# Fitting an antibody to an acidic helix on a bacterial regulator

A leucine sits among the glutamates of one helix in our target, a putative bacterial transcriptional regulator. An antibody Fv is modelled over this greasy spot, reaching across to the neighbouring strands and a loop. All structures and binding effects here are computed, and confirming them would take experiments.

The target: MNIEKIRKRYIPMSETMFYILFSLQEERHGYAIMQYVRKLTKERIILGAGTIYQSLGKLESDGLIIHVKEIDRKKIYAITDTGEQILLEEAQRIKEIYHIVEGLL

The starting antibody: VH: EVQLVESGGGLVQPGGSLRLSCATSGYISSNRYIHWVRQAPGKGLEWVASIYPYNGATNYNQRFKGRFTISLDKSKRTAYLQMNSLRAEDTAVYYCASTSLSIFDYWGQGTLVTVSS VL: DIQMTQSPSSLSASVGDRVTITCRASQSVRDGRINYLHWYQQKPGKAPKVLISYADNLQSGVPSRFSGSGSGTDFTLTISSLQPEDFATYYCQHSIDPPTTFGQGTKVEIK

Structure prediction before any mutation:
């Protein structure tokens, strides 16, 4: 899949997908993703196992993450160059929105 | 903590060969490129090569084509730079570095290679 | 390959001066919303340290007197009020496509 098709599919990104992809800037298995996002968002986002599984499958199928290895029957994932690019582009979109609404805060 | 430690530098005659090592400790993800970057005395930074640990993909600065080879031993967590047919112009401090989000955020201390008669 | 050209090659300045360093890429280093251009500081005998990523994002722990601007092919690093610890060599680097390349560097010296 070329980068333009990936942009259309993932930008704008759902908040759930954003935090899953963000967490995979380091190698993590699914449970570690859930715990990391829970801590990062101060309990606002608590990801269910089904949501994690579905999201990891989609991200892997589209080449935004890879299965790096398996430890104790847990698949370990990490972000790819493509995933990093899409994450950065979404972060820039959010930064632009923030600057537009900054006066309301 | 991530650490990169270069070794293998020294004095070598023109036409000679040298293998540099970059031992990594702490966590380095398979999604992080490992690079060699060099700096001749009093000169700027020059990228040499990179390797992507996940799939072993390599990229080279074409100035060094055929003379320098980057490789990785995952079991030893060590990257290598094999330098052949060395010339006086290859005299430099050679840094091992890694990137996160395309930024060189971790660097070793460097190892000096001197190519002289 | 993308060539990165910095200007000036060196400069002398006093503490408190505003310093501006430019970097020009031989072709665009922008893709989508992102400028794949980064700025590094290197002091003698040390490895480089990243100051600014993606043209204008100040790295954690870097003083706010440093700023970056520009897009596409033309970029600027600014030090608004030069301090004694800022005397160093500065490099731009692109990361849009392999091979990644650095500018030739700009040495900032005390007047």
């Amino acid at each position: 899949m070329n980068i333009e098709k990936i942009r259309k599919r993932y930008i704008p990104m759902s908040e759930t997908m954003f935090y899953i992809l963000f967490s995979l800037q380091e190698e993590r298995h699914g449970y570690a993703i859930m715990q990391y996002v829970r801590k990062l968002t101060k309990e606002r986002i608590i990801l269910g196992a089904g949501t994690i599984y579905q999201s990891l499958g989609k991200l892997e199928s589209d080449g935004l993450i890879i299965h790096v290895k398996e430890i104790d029957r847990k698949k370990i994932y990490a972000i790819t160059d493509t995933g990093e690019q899409i994450l950065l582009e979404e972060a820039q979109r959010i930064k632009e929105i923030y600057h537009i609404v900054e006066g309301l805060l | 903590e991530v650490q990169l430690v270069e070794s293998g530098g020294g004095l070598v005659q023109p036409g000679g060969s040298l293998r540099l090592s970059c031992a990594t400790s702490g966590y380095i993800s398979s999604n992080r490129y490992i690079h060699w970057v060099r700096q001749a005395p009093g000169k700027g930074l020059e990228w040499v090569a990179s390797i992507y640990p996940y799939n072993g993909a390599t990229n080279y600065n074409q100035r060094f084509k055929g003379r320098f080879t980057i490789s990785l031993d995952k079991s030893k967590r060590t990257a290598y730079l094999q330098m052949n047919s060395l010339r006086a112009e290859d005299t430099a401090v050679y840094y091992c570095a890694s990137t996160s989000l395309s930024i060189f955020d971790y660097w070793g201390q460097g190892t000096l290679v001197t190519v002289s008669s | 390959d993308i060539q990165m050209t910095q200007s000036p090659s060196s400069l002398s300045a006093s503490v408190g001066d505003r310093v501006t360093i430019t970097c020009r890429a031989s072709q665009s280093v922008r893709d989508g919303r992102i400028n794949y251009l980064h700025w590094y500081q290197q002091k003698p005998g040390k490895a480089p340290k990243v100051l600014i990523s993606y043209a204008d994002n100040l790295q954690s722990g870097v003083p706010s007197r440093f700023s970056g601007s520009g897009s596409g092919t033309d970029f600027t690093l600014t030090i608004s009020s030069l301090q004694p610890e800022d005397f160093a060599t500065y490099y731009c680097q692109h990361s849009i496509d392999p091979p990644t390349t650095f500018g030739q560097g700009t040495k900032v010296e005390i007047k």

Numbering runs sequentially along each chain, without an antibody numbering scheme. Antibody residues are marked heavy or light, and all others belong to the target. Each variant is made from the best design so far, the parent, and compared with it.

## CDR-L1 along the helix

Are light R33Y, I34N and Y36G, taken together, beneficial, detrimental or neutral? They are predicted to be severely detrimental. In the parent, light Arg33 lies against Gln92 and Arg93 and forms a salt bridge with Glu96. Light Ile34 covers Leu88, Glu89 and Gln92, while light Tyr36 grazes Gln85. The variant cannot be placed reliably on the target, so lost charge pairing and packing are only a plausible explanation. The parent stays.

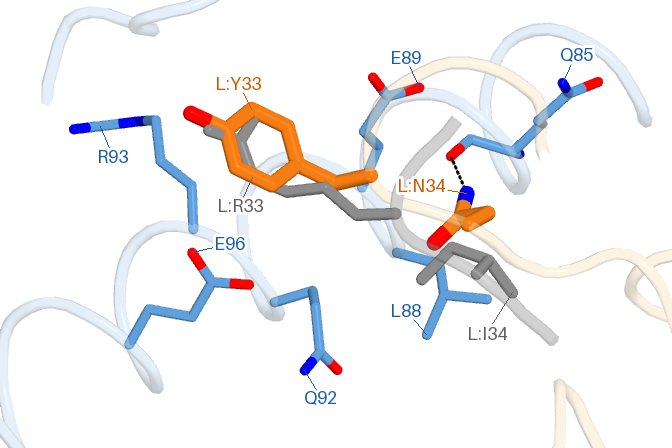
Light R33Y and I34N, with old side chains in gray, new ones in orange, and target residues including Leu88, Glu89 and Glu96 in blue. Each close-up shows one of several predicted models, with close polar atoms joined by dashes; a bond that most other predictions lack is treated as absent in the text.

## CDR-H3 between helix and loop

What do heavy S100R and L101F do to affinity? They raise it, by prediction. Heavy Ser100 has no lasting contact, whereas arginine hydrogen-bonds to Gln25 and takes over the Glu26 salt bridge from heavy Arg32. Heavy Leu101 rests on Glu84 and Leu88; the broader phenylalanine meets Gln25, Glu84 and Leu87, and its backbone bonds to Glu84. Elsewhere, light Tyr36 gains a hydrogen bond to Gln85 and heavy Ser30 loses one to Glu27. Either mutation could supply the benefit, and both carry forward.

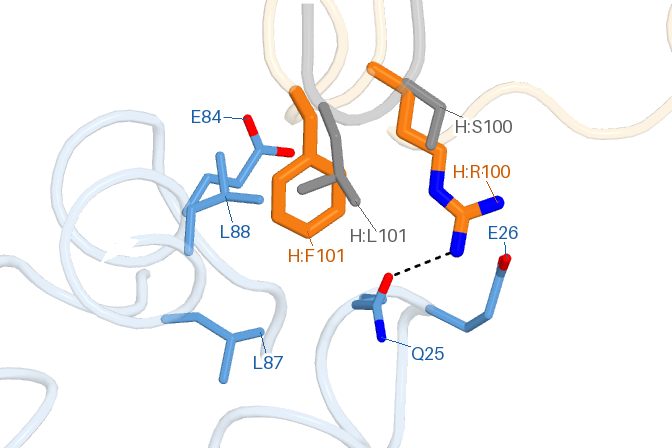
Heavy S100R and L101F beside Gln25, Glu26, Glu84, Leu87 and Leu88.

## The edges at Glu27 and Arg7

Consider heavy Y27S with light D31S. Does the pair raise, lower or preserve binding? It preserves modelled binding. Heavy Ser27 gives up the tyrosine's packing and hydrogen bond with Glu27. Light Ser31 trades a salt bridge to Arg7 for a hydrogen bond and removes a negative charge near Glu4, while both it and light Tyr36 let go of Gln85. Relief from repulsion may offset the losses. The parent is kept.

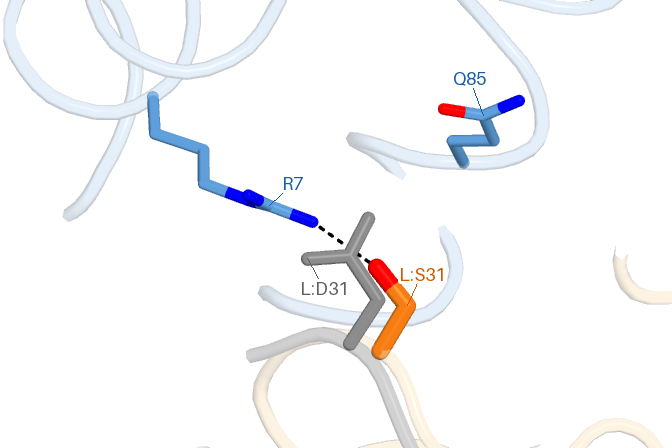
Light D31S with Arg7 and Gln85.

Does heavy S29P help, hurt or make no difference? It helps in the prediction, and joins the parent. The serine presses against Glu27 and hydrogen-bonds to it, while proline only brushes it, so contacts do not explain the gain. Proline restricts the backbone and may hold CDR-H1 in a useful shape.

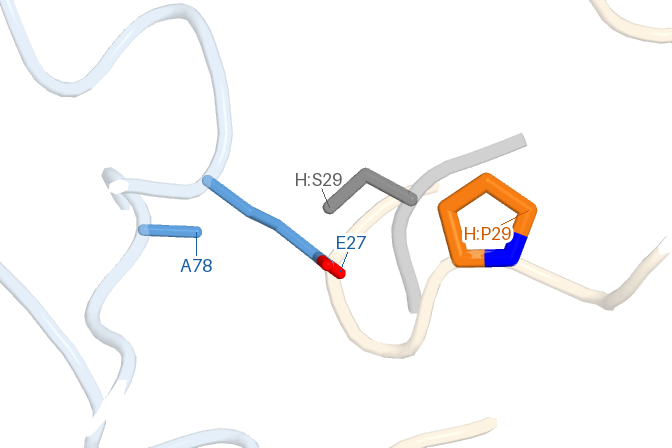
Heavy S29P near Glu27 and Ala78.

## CDR-H2 and CDR-L2

What happens to affinity with heavy Y52R and Y54R plus light N57E? The computed affinity falls steeply, and the variant is dropped. In the parent, heavy Tyr54 leans on Ile66, heavy Tyr52 skims Ile66 and Thr80, and light Asn57 just reaches Lys95. No dependable arrangement emerges for the variant, though charged arginines would plausibly suit the hydrophobic strand surface less well than aromatic rings.

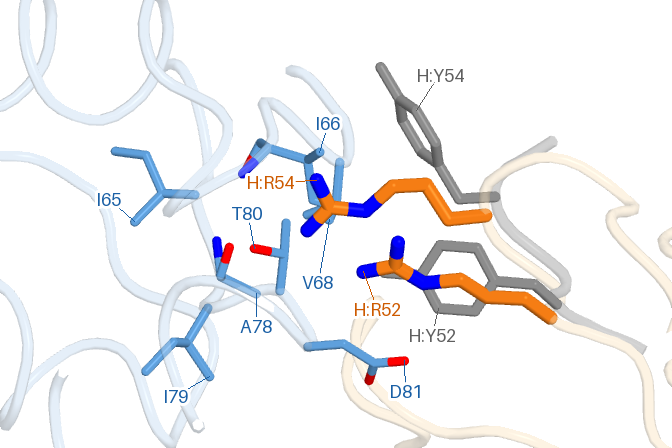
Heavy Y52R and Y54R, laid onto the parent's pose, near Ile66, Val68 and Thr80.

## CDR-L1 and neighbouring CDR-L3

Take light D31N, I34V and D97G. Is binding raised, lowered or preserved? It is predicted to rise, and this becomes the parent. Light Asn31 replaces the Arg7 salt bridge with a hydrogen bond and puts no negative charge beside Glu4. Light Val34 keeps Leu88 and Glu89 but releases Gln92, and light Arg33 gains packing and a salt bridge with Glu89. Light position 97 has no stable contact either way. Shedding negative charge may suit this acidic surface, but no single mutation can take the credit.

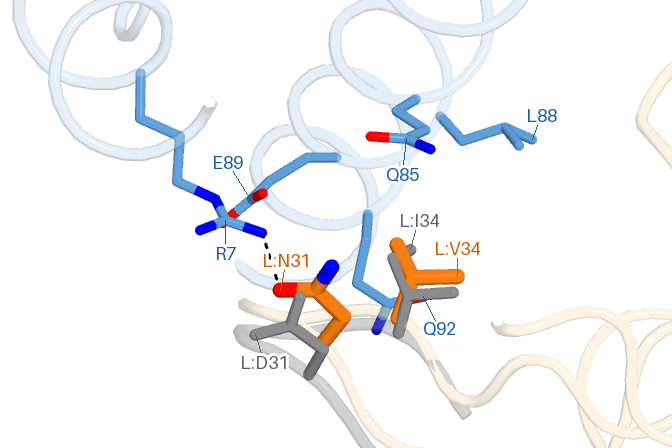
Light D31N and I34V with Arg7, Gln85, Leu88, Glu89 and Gln92.

Would you call light I96V with P98Y beneficial, detrimental or neutral? The calculation says neutral. Neither CDR-L3 position engages the target consistently, before or after, and neither mutation is kept.

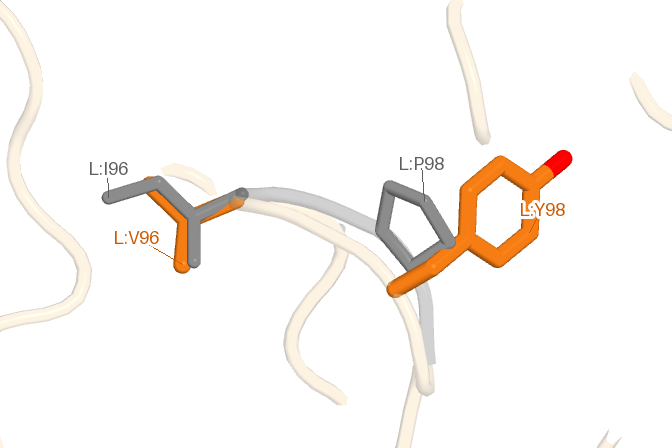
Light I96V and P98Y, with no target residue close enough to draw.

What does light I96V do to affinity alone? It leaves predicted affinity about where it is. Valine trims a carbon from a side chain with no regular partner on the target, and the parent stands.

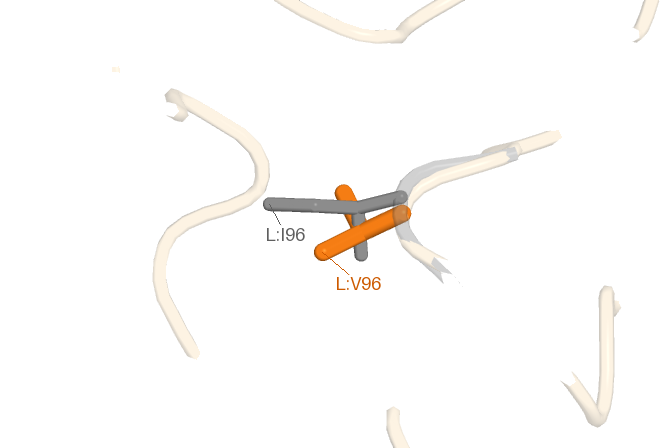
Light I96V, with no target residue in drawing range.

## The heavy and light loops around Glu84 to Glu96

Consider heavy P29G with F101E. Does binding rise, fall or hold? It falls sharply in the model, and the pair is discarded. In the current parent, heavy Pro29 rests against Glu27, and heavy Phe101 nestles among Gln25, Glu84, Leu87 and Leu88. The variant has no trustworthy placement. Glutamate would bring a negative charge up to Glu84 and the leucines, and glycine could loosen CDR-H1; either may contribute.

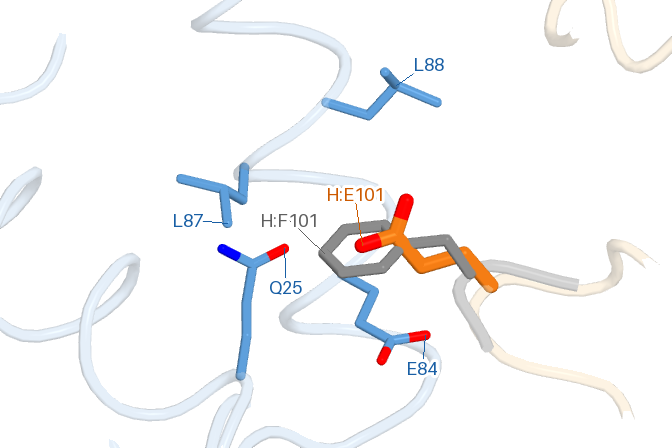
Heavy F101E among Gln25, Glu84, Leu87 and Leu88.

Is light R33Y by itself helpful, harmful or neutral? It is predicted to be harmful, so arginine stays. Tyrosine lies along Gln92, Arg93 and Glu96 but cannot reproduce the salt bridges to Glu89 and Glu96, suggesting that positive charge matters here. Light Tyr36 gains a hydrogen bond to Glu89, while the heavy chain loses bonds to Glu27, Lys69 and Asp81.

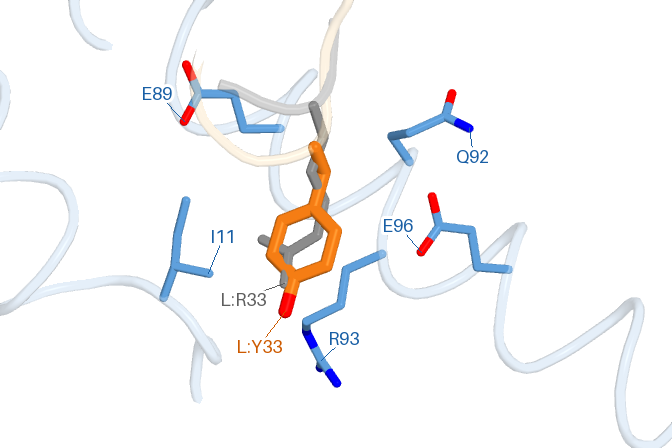
Light R33Y near Glu89, Gln92, Arg93 and Glu96.

How do heavy Y33G and F101Y affect affinity? They greatly reduce the computed affinity and are left behind. Glycine removes the packing and hydrogen bond between heavy Tyr33 and Asp81. Heavy Tyr101 gains a hydrogen bond to Gln25 but loses Leu87, Leu88 and the backbone bond to Glu84. The links from heavy Tyr27 to Lys69 and the light Arg33 salt bridge to Glu89 also go. The hydroxyl may draw the ring off the leucines, though its effect cannot be separated from the glycine's.

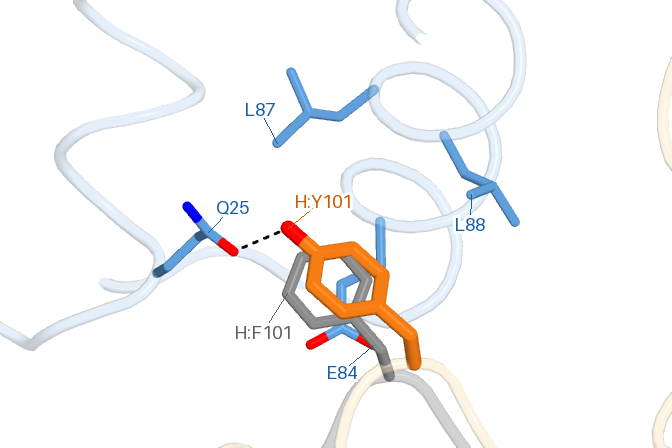
Heavy F101Y with Gln25, Glu84, Leu87 and Leu88.

## CDR-L2 at Lys95

Take light G32K with D56Y. Does it raise, lower or preserve binding? It lowers predicted binding, and the parent remains. Light Lys32 settles against Arg7 and Glu89, which glycine hardly reaches, but light Tyr56 forfeits the aspartate's salt bridge to Lys95. Hydrogen bonds to Arg7, Glu27 and Lys69 disappear elsewhere. Extra CDR-L1 packing, including against Gln92 and Glu96, apparently fails to compensate.

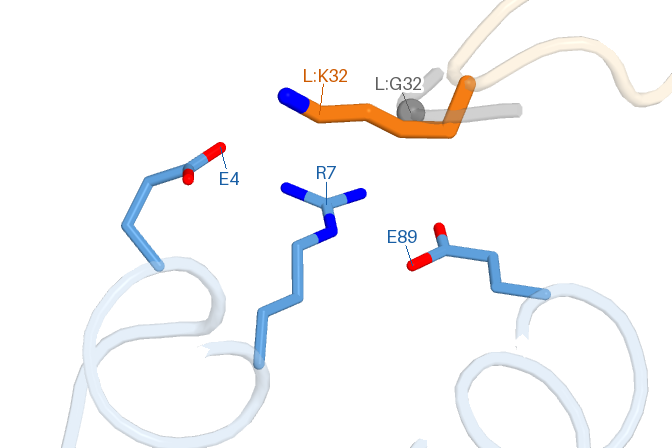
Light G32K beside Glu4, Arg7 and Glu89.

Is heavy I28L with light D56S and I96V beneficial, detrimental or neutral? The set is computed to be detrimental and is not adopted. Light Ser56 loses the Lys95 salt bridge, while the other positions lack lasting contacts in either form. Since light I96V alone changes little, the lost bridge is the likeliest cause, although heavy I28L could disturb its own loop.

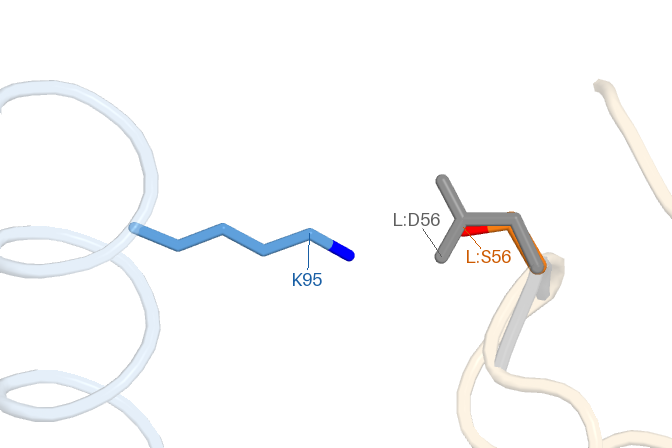
Light D56S and Lys95.

## CDR-H3 and the light-chain rim

What do heavy R100P and light G32L do to affinity? They are expected to cut it drastically, so neither is retained. Heavy Pro100 only grazes Glu84, abandoning the arginine's bonds to Gln25 and Glu26. Next door, heavy Phe101 shifts from Leu87 and Leu88 to Ile79. Light Leu32 adds packing against Arg7 and Glu89, but the disruption of CDR-H3 probably outweighs it.

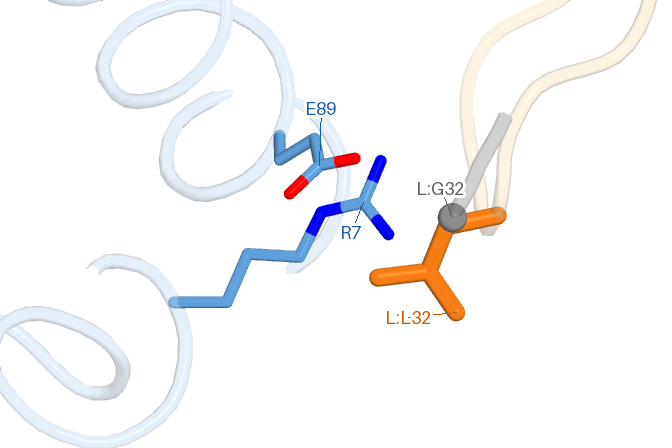
Light G32L with Arg7 and Glu89.

Consider light P98Y alone. Does binding strengthen, weaken or hold? It holds about steady in the model. Neither proline nor tyrosine keeps contact with the target from this position, and the parent is unchanged.

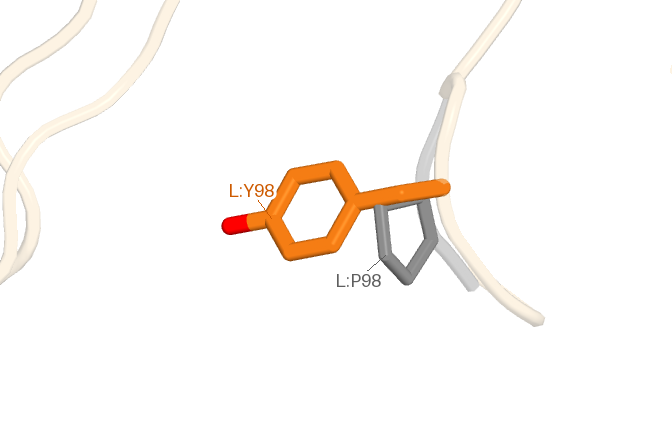
Light P98Y, with no target residue near enough to show.

## CDR-L2 at Leu88, with the flanking loops

Do light N31Y, G32Q and Y54W help, hurt or do neither? They hurt badly in the prediction and are set aside. In the parent, light Asn31 hydrogen-bonds to Arg7, light Gly32 skirts Arg7 and Glu89, and light Tyr54 covers Leu88. Every replacement is bulkier, so crowding is possible, but the variant's placement is too uncertain to tell.

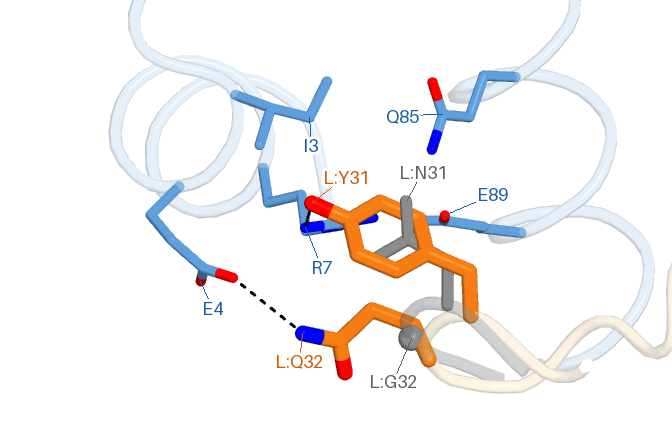
Light N31Y and G32Q near Glu4, Arg7, Gln85 and Glu89.

Where do heavy N31S and light Y54D take affinity? They take predicted affinity down, and the parent stays. Heavy Asn31 sits against Ala78 and hydrogen-bonds to the Ile79 backbone; serine touches Ile66 instead, and heavy Tyr33 loses its bond to Asp81. Light Asp54 still meets Leu88, but a carboxylate is probably a poorer partner for leucine than a ring. Both mutations may share the cost.

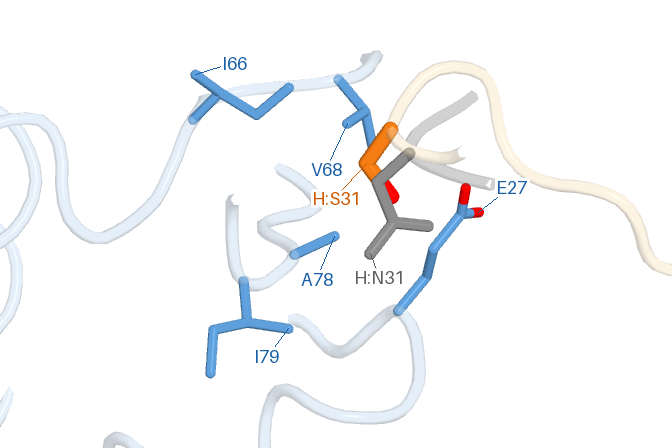
Heavy N31S with Glu27, Ile66, Val68, Ala78 and Ile79.

## The whole interface

The best design carries heavy S29P, S100R and L101F with light D31N, I34V and D97G. It is predicted to bind far better than the starting antibody, and its interface is modelled with confidence.

Its sequence: VH: EVQLVESGGGLVQPGGSLRLSCATSGYIPSNRYIHWVRQAPGKGLEWVASIYPYNGATNYNQRFKGRFTISLDKSKRTAYLQMNSLRAEDTAVYYCASTRFSIFDYWGQGTLVTVSS VL: DIQMTQSPSSLSASVGDRVTITCRASQSVRNGRVNYLHWYQQKPGKAPKVLISYADNLQSGVPSRFSGSGSGTDFTLTISSLQPEDFATYYCQHSIGPPTTFGQGTKVEIK

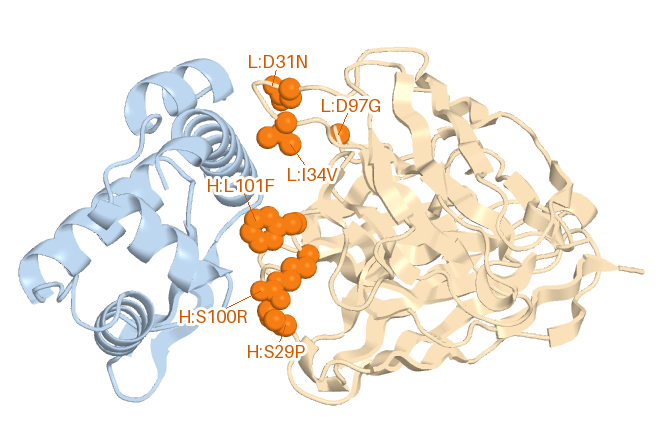
The final complex, with the target in pale blue, the antibody in pale orange and side chains that differ from the start as orange spheres.

What does this target want from a binder? The predictions favor a hydrophobic centre, with heavy Phe101 against Leu87 and Leu88, and light Val34 and Tyr54 also covering Leu88. Around it they favor complementary charges: heavy Arg100 for Glu26, light Arg33 for Glu89 and Glu96, and light Asp56 for Lys95. Of these, only light Arg33 is tested alone, so the other preferences are inferred from combined mutations.

Toward the edges, the favored design has proline at heavy position 29, an aromatic heavy Tyr54 over Ile66 and Val68, and uncharged hydrogen-bonding side chains: heavy Asn31 for the Ile79 backbone, heavy Tyr33 for Asp81 and light Asn31 for Arg7. The mutations tried at light positions 96 and 98 offer little. The predictions argue against putting charge on the hydrophobic patches, giving up the salt bridges to Glu26, Lys95 or Glu96, or counting on extra bulk in CDR-L1 to repay those losses.